Our target was a protein from Mycoplasmatota annotated as a peptide transporter, or possibly one domain of it. The site lay mostly on beta strands, where hydrophobic side chains sat beside polar and charged ones.

Here is the target: MLGIDITKISRFNKPTKAFIKKILHPKEILKYENEEDKSLFLASRWAIKESLYKANNKYFHFNKINIEKKDNKYVFEEFQISTSKEEDYYIAVVTKGK

And here is the starting design, an 84-residue helical minibinder: MKDDKEKLQAIYRLLYRLAIKFYKQNGGDKELLKELVEAFFASTGFKFSSKELLEEYIEMIADASSSDESFDKFFEKALKLRRR

Folding the sequences together gives this model.
């Protein structure tokens, strides 16, 4: 099971409050409010959650998904999550069942 | 025209950075790496000219994941492989 998504970071330069509440889990909103690069934070969570949805459509409520970052690694359930950034592009891949 | 080439190179750099990281994080699973590479290129509309070329990319990425080689050196090799 594998999902992948690429997005532009600049898509998230001026998000509405409604968009933020729809995409981010309440715990993630707390982290988002203190982020220096808010666009990058949103892009990362969007790309990971889109990848989760593509891997398994049961992950359609993005604001119920709390992605944590521990030791510079993104953590959610038993998924392995890899990300990369180049210029204005951000990519995520998630896999499960290894 | 120039903007399109730079955009494409940025996307390929993004793929290769992800692929190297992904391979290391998954304990060197080449079949899983192949799924990633195929999924990425399918999403961009790119098709490999041969199965052998895809396998060359997989081996090159695997070698890079265990090397002290800089990413820029790796990317130069990847560009040369694509031109063949």
């Amino acid at each position: 099971m594998l999902g992948i998504d690429i997005t532009k970071i600049s898509r998230f330069n001026k998000p509405t409050k409604a968009f933020i509440k729809k995409i981010l889990h309440p715990k993630e909103i707390l982290k988002y409010e203190n982020e220096e690069d808010k666009s990058l934070f949103l892009a990362s969570r969007w790309a990971i959650k889109e990848s989760l949805y593509k891997a398994n459509n049961k992950y359609f409520h993005f604001n119920k998904i709390n992605i944590e970052k521990k030791d510079n690694k993104y953590v959610f359930e038993e998924f392995q999550i890899s990300t990369s950034k180049e210029e204005d592009y951000y990519i995520a891949v998630v896999t499960k069942g290894k | 025209m120039k903007d399109d080439k730079e955009k494409l190179q940025a996307i390929y750099r993004l793929l290769y950075r992800l692929a190297i990281k992904f391979y290391k994080q998954n304990g060197g699973d080449k079949e899983l790496l192949k799924e990633l590479v195929e999924a990425f290129f399918a999403s961009t509309g790119f098709k490999f000219s041969s199965k052998e070329l895809l396998e060359e990319y997989i081996e090159m990425i695997a070698d890079a994941s265990s090397s002290d080689e800089s990413f820029d050196k790796f990317f130069e090799k990847a560009l040369k492989l694509r031109r063949r």

All the structures and outcomes were computed, not measured, so real binding may differ.

## Candidate 1: L36A

We began with L36A, whose predicted binding was judged worse than the starting design's. Leu36, on the binder's second helix, had rested against the target's Val93. Alanine may have been too short to replace it, but the variant could not be placed reliably.

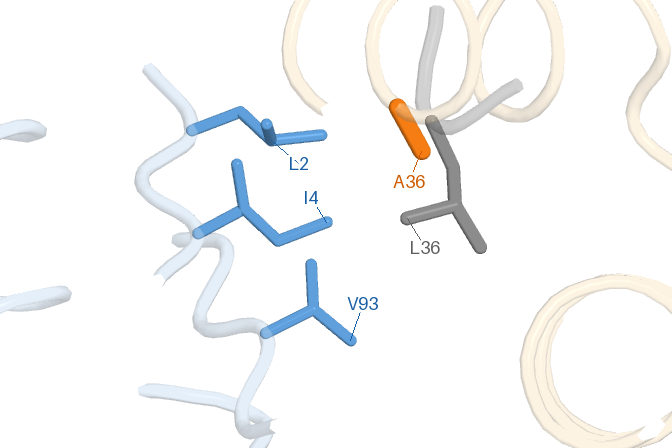
L36A, with the old side chain gray, the new one orange, and target Leu2, Ile4 and Val93 blue. These views use one predicted model apiece and draw its polar contacts as dashes; only those that persist from model to model count as bonds in the text.

## Candidate 2: K21H, F40M

Together, K21H and F40M were predicted to be unfavorable. The binder's Lys21, on the first helix, had hydrogen-bonded to the backbone of target Thr83, while its Phe40, on the second, lay against target Ile4 and Ile91. No dependable structure emerged, and either substitution could have been responsible.

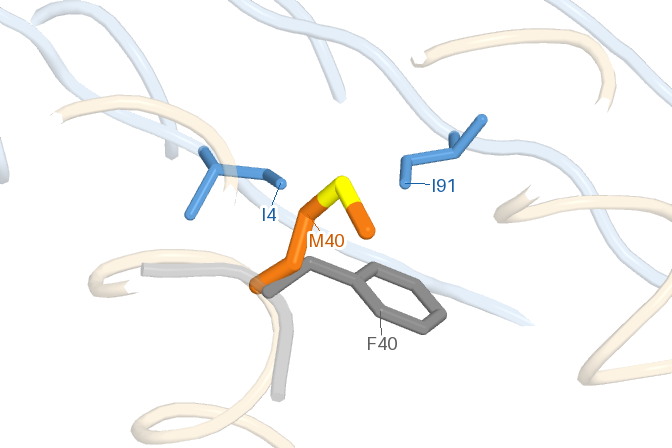
F40M, with target Ile4 and Ile91.

## Candidate 3: R17S, L18I

The R17S, L18I variant probably bound better, according to the prediction. On the binder's first helix, Ser17 traded a salt bridge with target Glu86 for a hydrogen bond to Ser84. Ile18 kept leucine's target neighbors, including Ile91 and Val93, perhaps fitting them more snugly, and binder Ala39 gained contact with target Ile4. Both substitutions were carried forward, though neither could be credited alone.

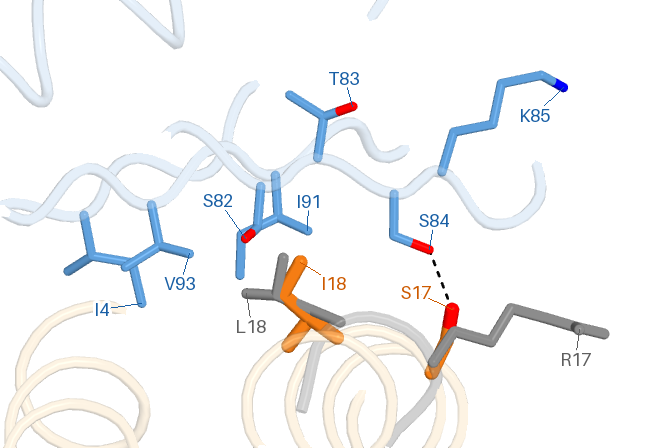
L18I and R17S, with target residues including Ser84, Ile91 and Val93.

## Candidate 4: S43R

After S43R, the binder was expected to hold on more tightly than the best design so far. Its Ser43, on the second helix, had only grazed the target. The longer arginine formed a salt bridge with target Asp5, lay against Ile6 and hydrogen-bonded to that residue's backbone. These gains apparently outweighed the like charge of target Lys54 nearby, and Arg43 stayed.

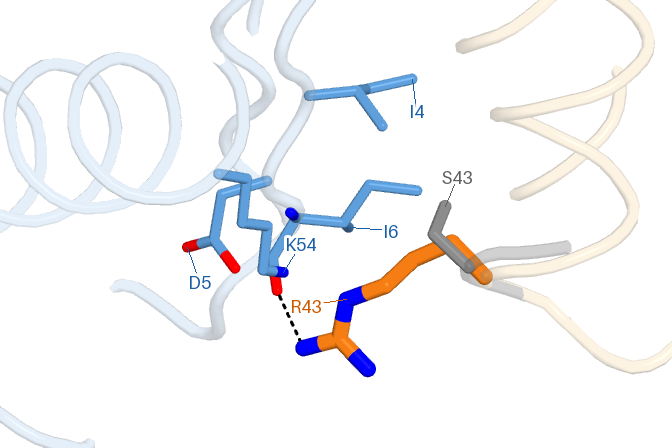
S43R, with target Ile4, Asp5, Ile6 and Lys54.

## Candidate 5: L14F

Set against the best design so far, L14F had far worse predicted binding. The binder's Leu14, on the first helix, had nestled among target Ile6, Lys85, Glu86, Tyr89 and Ile91. An aromatic ring may have been too bulky there, although no trustworthy complex was available to show it.

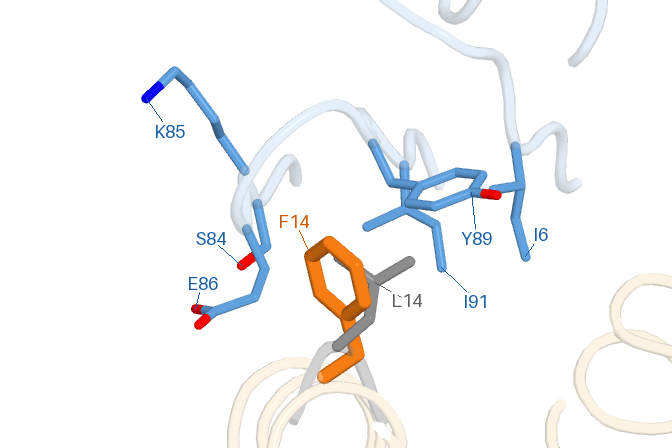
L14F, with target residues including Ile6, Tyr89 and Ile91.

## Candidate 6: R13K, Q25A, F46E, K77R

The combination of R13K, Q25A, F46E and K77R was computed to favor binding. Binder Lys13 still leaned on target Glu86, while Ala25 gave up hydrogen bonds to target Gln80 and Ser82 and simply rested against Gln80. Binder positions 46 and 77 had no lasting target contact, before or after. The contacts left the gain unexplained, and all four substitutions were kept.

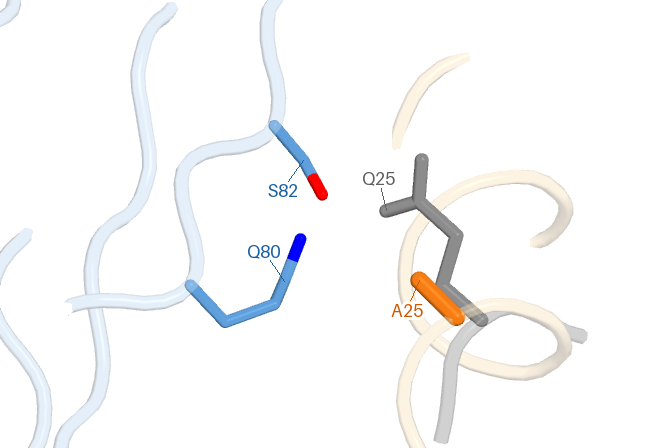
Q25A, with target Gln80 and Ser82.

## Candidate 7: K13E, S17D, I18T, N26M

As modelled, the K13E, S17D, I18T, N26M variant probably bound far worse. The binder's Glu13 and Asp17 brought negative charge near target Glu86, suggesting repulsion. Its smaller, more polar Thr18 lost contact with target Ser82 through Ser84, and its Met26 touched target Gln80 and Thr95 but gave up a hydrogen bond to Gln80.

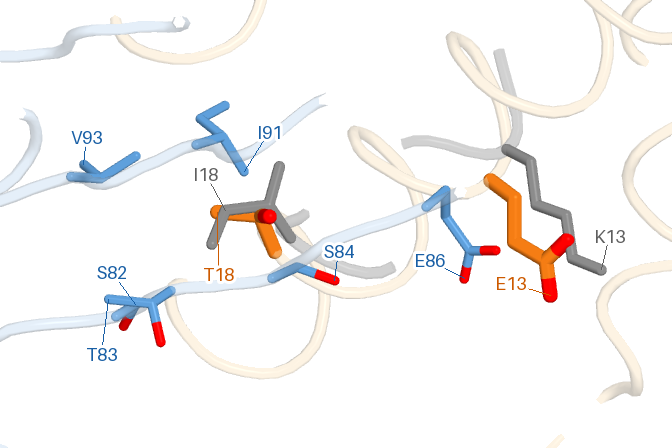
I18T and K13E, with target residues including Ser84, Glu86 and Ile91.

## Candidate 8: I18A, E56Q

After I18A and E56Q, the predicted grip was far looser than that of the best design so far. Binder Ile18 had spanned two target strands, whereas alanine reached only Ile91. Binder position 56, on the third helix, made no steady contact either way, so lost packing was the likelier cause.

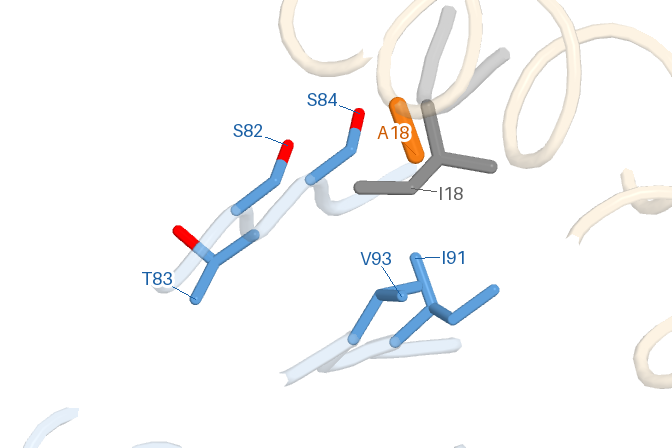
I18A, with target Ser82, Thr83, Ser84, Ile91 and Val93.

## Candidate 9: F22W, A25I, L32Q, L36M

With F22W, A25I, L32Q and L36M, computed binding was judged far worse. The binder's Trp22 added contact with target Val94, and its Met36 with Leu2. However, its Ile25 and Gln32 only brushed the surface, and its Ala39 lost target Ile4. Larger side chains may have unsettled the fit, but the contacts singled out no cause.

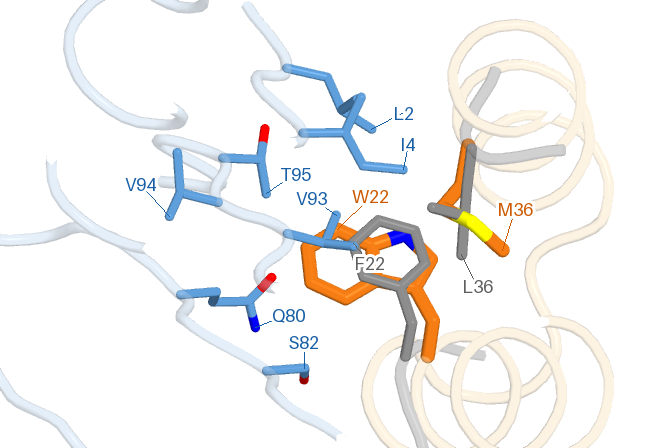
F22W and L36M, with target residues including Leu2, Val93 and Val94.

## Candidate 10: A10L, L14F, E35A, L36Y

Together, A10L, L14F, E35A and L36Y were predicted to be strongly unfavorable. Binder Ala10 and Glu35 had hardly met the target, whereas both new rings replaced leucines seated against it. The binder's placement was uncertain, but L14F had already fared very poorly alone and might have sufficed here.

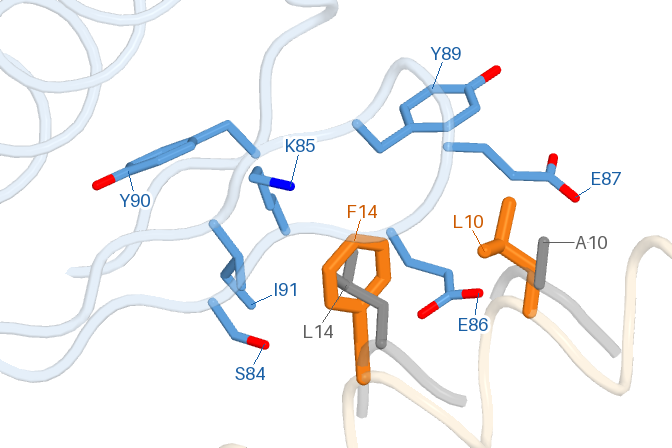
L14F and A10L, with target residues including Glu87, Tyr89 and Ile91.

## Candidate 11: A10I, S17K

The A10I, S17K variant probably bound better, going by the prediction. On the binder's first helix, Ile10 settled against target Glu87 and Tyr89, which alanine had scarcely reached. Binder Lys17 exchanged the hydrogen bond to target Ser84 for one to the Lys85 backbone, plus a salt bridge with Glu86. Fuller packing and complementary charge may both have helped, and both substitutions were retained.

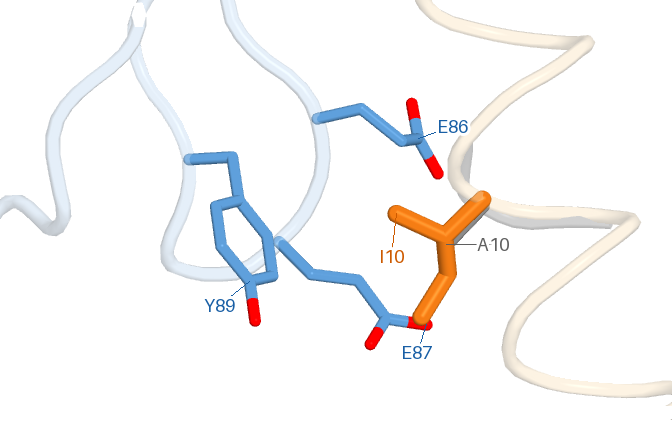
A10I, with target Glu86, Glu87 and Tyr89.

## Candidate 12: I11L, F75H

After I11L and F75H, the binder was expected to hold on about as tightly as the best design so far. Its Leu11 and Lys7 picked up target Tyr89, but its Arg43 lost packing against Ile6, perhaps an even trade. Binder position 75, on the fourth helix, remained without a steady target partner. Neither substitution was kept.

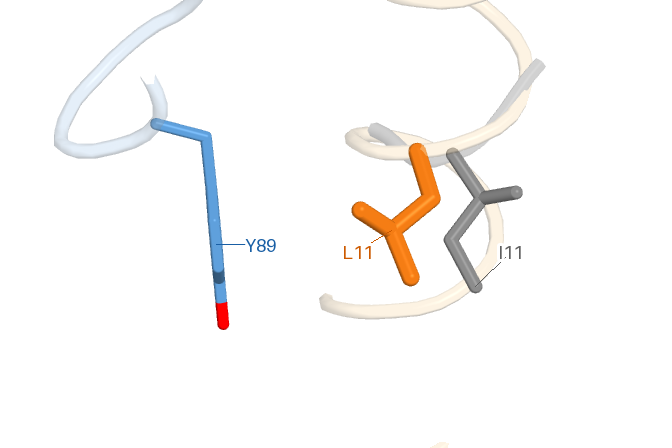
I11L, with target Tyr89.

## Candidate 13: K2L

K2L was computed to be neutral for binding and was not adopted. It removed a salt bridge between a binder loop and target Glu87. Such bridges often contribute little when exposed to water, which may have applied here.

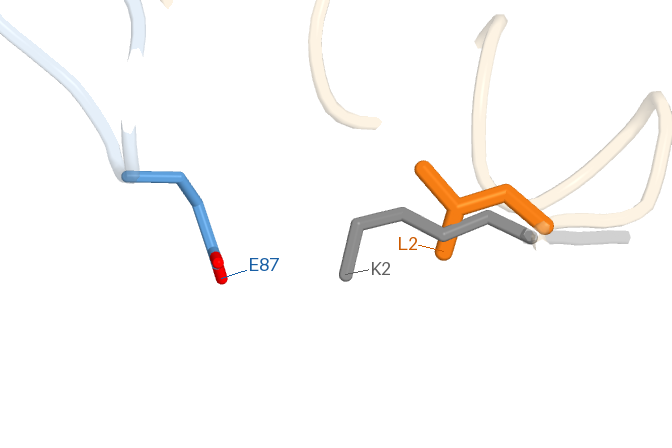
K2L, with target Glu87.

## Candidate 14: L36A, M60L

The L36A, M60L variant probably bound about equally, as modelled, and was set aside. Binder Ala36 only skimmed target Val93, while position 60, on the third helix, had no stable target contact. Recall that L36A alone had hurt the starting design. Perhaps the intervening substitutions, or M60L, made that loss tolerable.

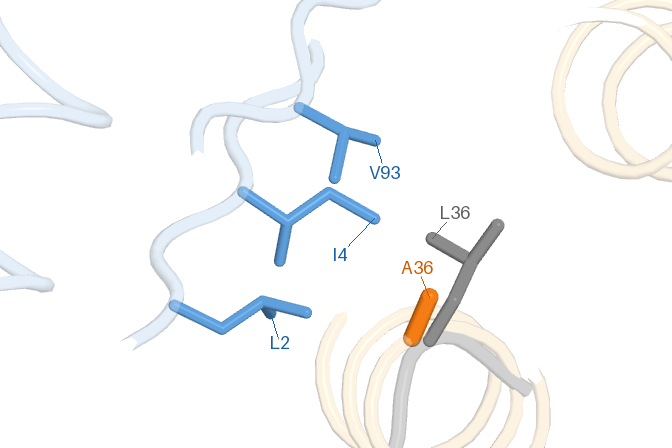
L36A, with target Leu2, Ile4 and Val93.

## Candidate 15: F40V, R43Y

Compared with the best design so far, F40V with R43Y was judged worse in predicted binding. The binder's smaller Val40 kept target Ile4 but lost Ile6 and Ile91. Its uncharged Tyr43 preserved arginine's contacts with target Ile6, but not the salt bridge to Asp5. Either loss could have mattered.

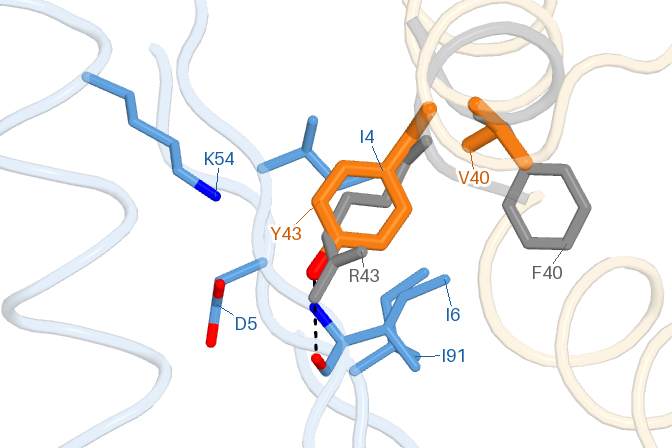
R43Y and F40V, with target residues including Asp5, Ile6 and Ile91.

## Candidate 16: L14K

After L14K, the binder was predicted to hold on far more loosely than the best design so far. Its Leu14 had sat against target Lys85, Glu86 and Ile91. No reliable arrangement emerged, but burying a charge beside Ile91 would plausibly be costly, even with Glu86 close by.

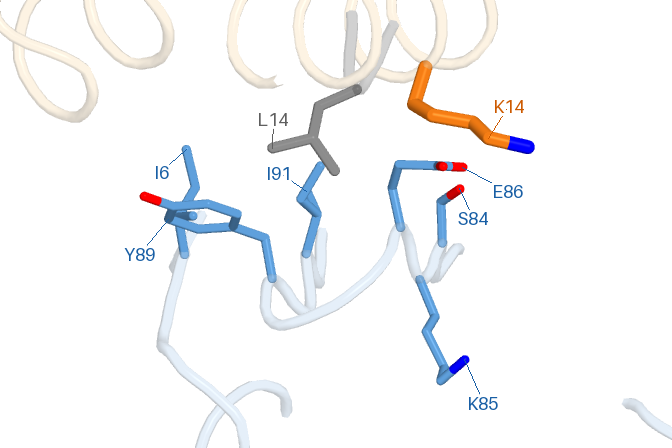
L14K, with target residues including Lys85, Glu86 and Ile91.

## What the predictions favored

The best design overall was candidate 11, with far better predicted binding than the start and a confidently modelled interface. It carried A10I, R13K, R17K, L18I, Q25A, S43R, F46E and K77R.

Here is its sequence: MKDDKEKLQIIYKLLYKIAIKFYKANGGDKELLKELVEAFFARTGEKFSSKELLEEYIEMIADASSSDESFDKFFERALKLRRR

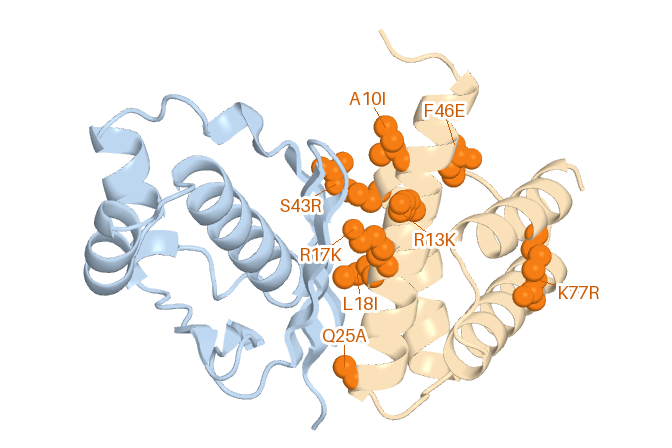
The final complex, with the target pale blue, the binder pale orange, and side chains that differ from the start as orange spheres.

So what did this target want? The predictions favored a hydrophobic binder face across its strands: leucine at 14, isoleucine at 18 and phenylalanines at 22 and 40, with leucine at 36 mattering in some settings. Around that face, they favored binder Arg43 reaching target Asp5 and the Ile6 backbone, and binder Ile10 together with Lys17, beside target Tyr89 and Glu86. The binder's Lys21 and Asn26 supplied further hydrogen bonds.

Most clearly, the predictions disfavored phenylalanine or lysine at binder position 14. Combined substitutions also argued, less directly, against shrinking positions 18 or 40, adding bulk around 22, and placing acidic side chains near the target's Glu86.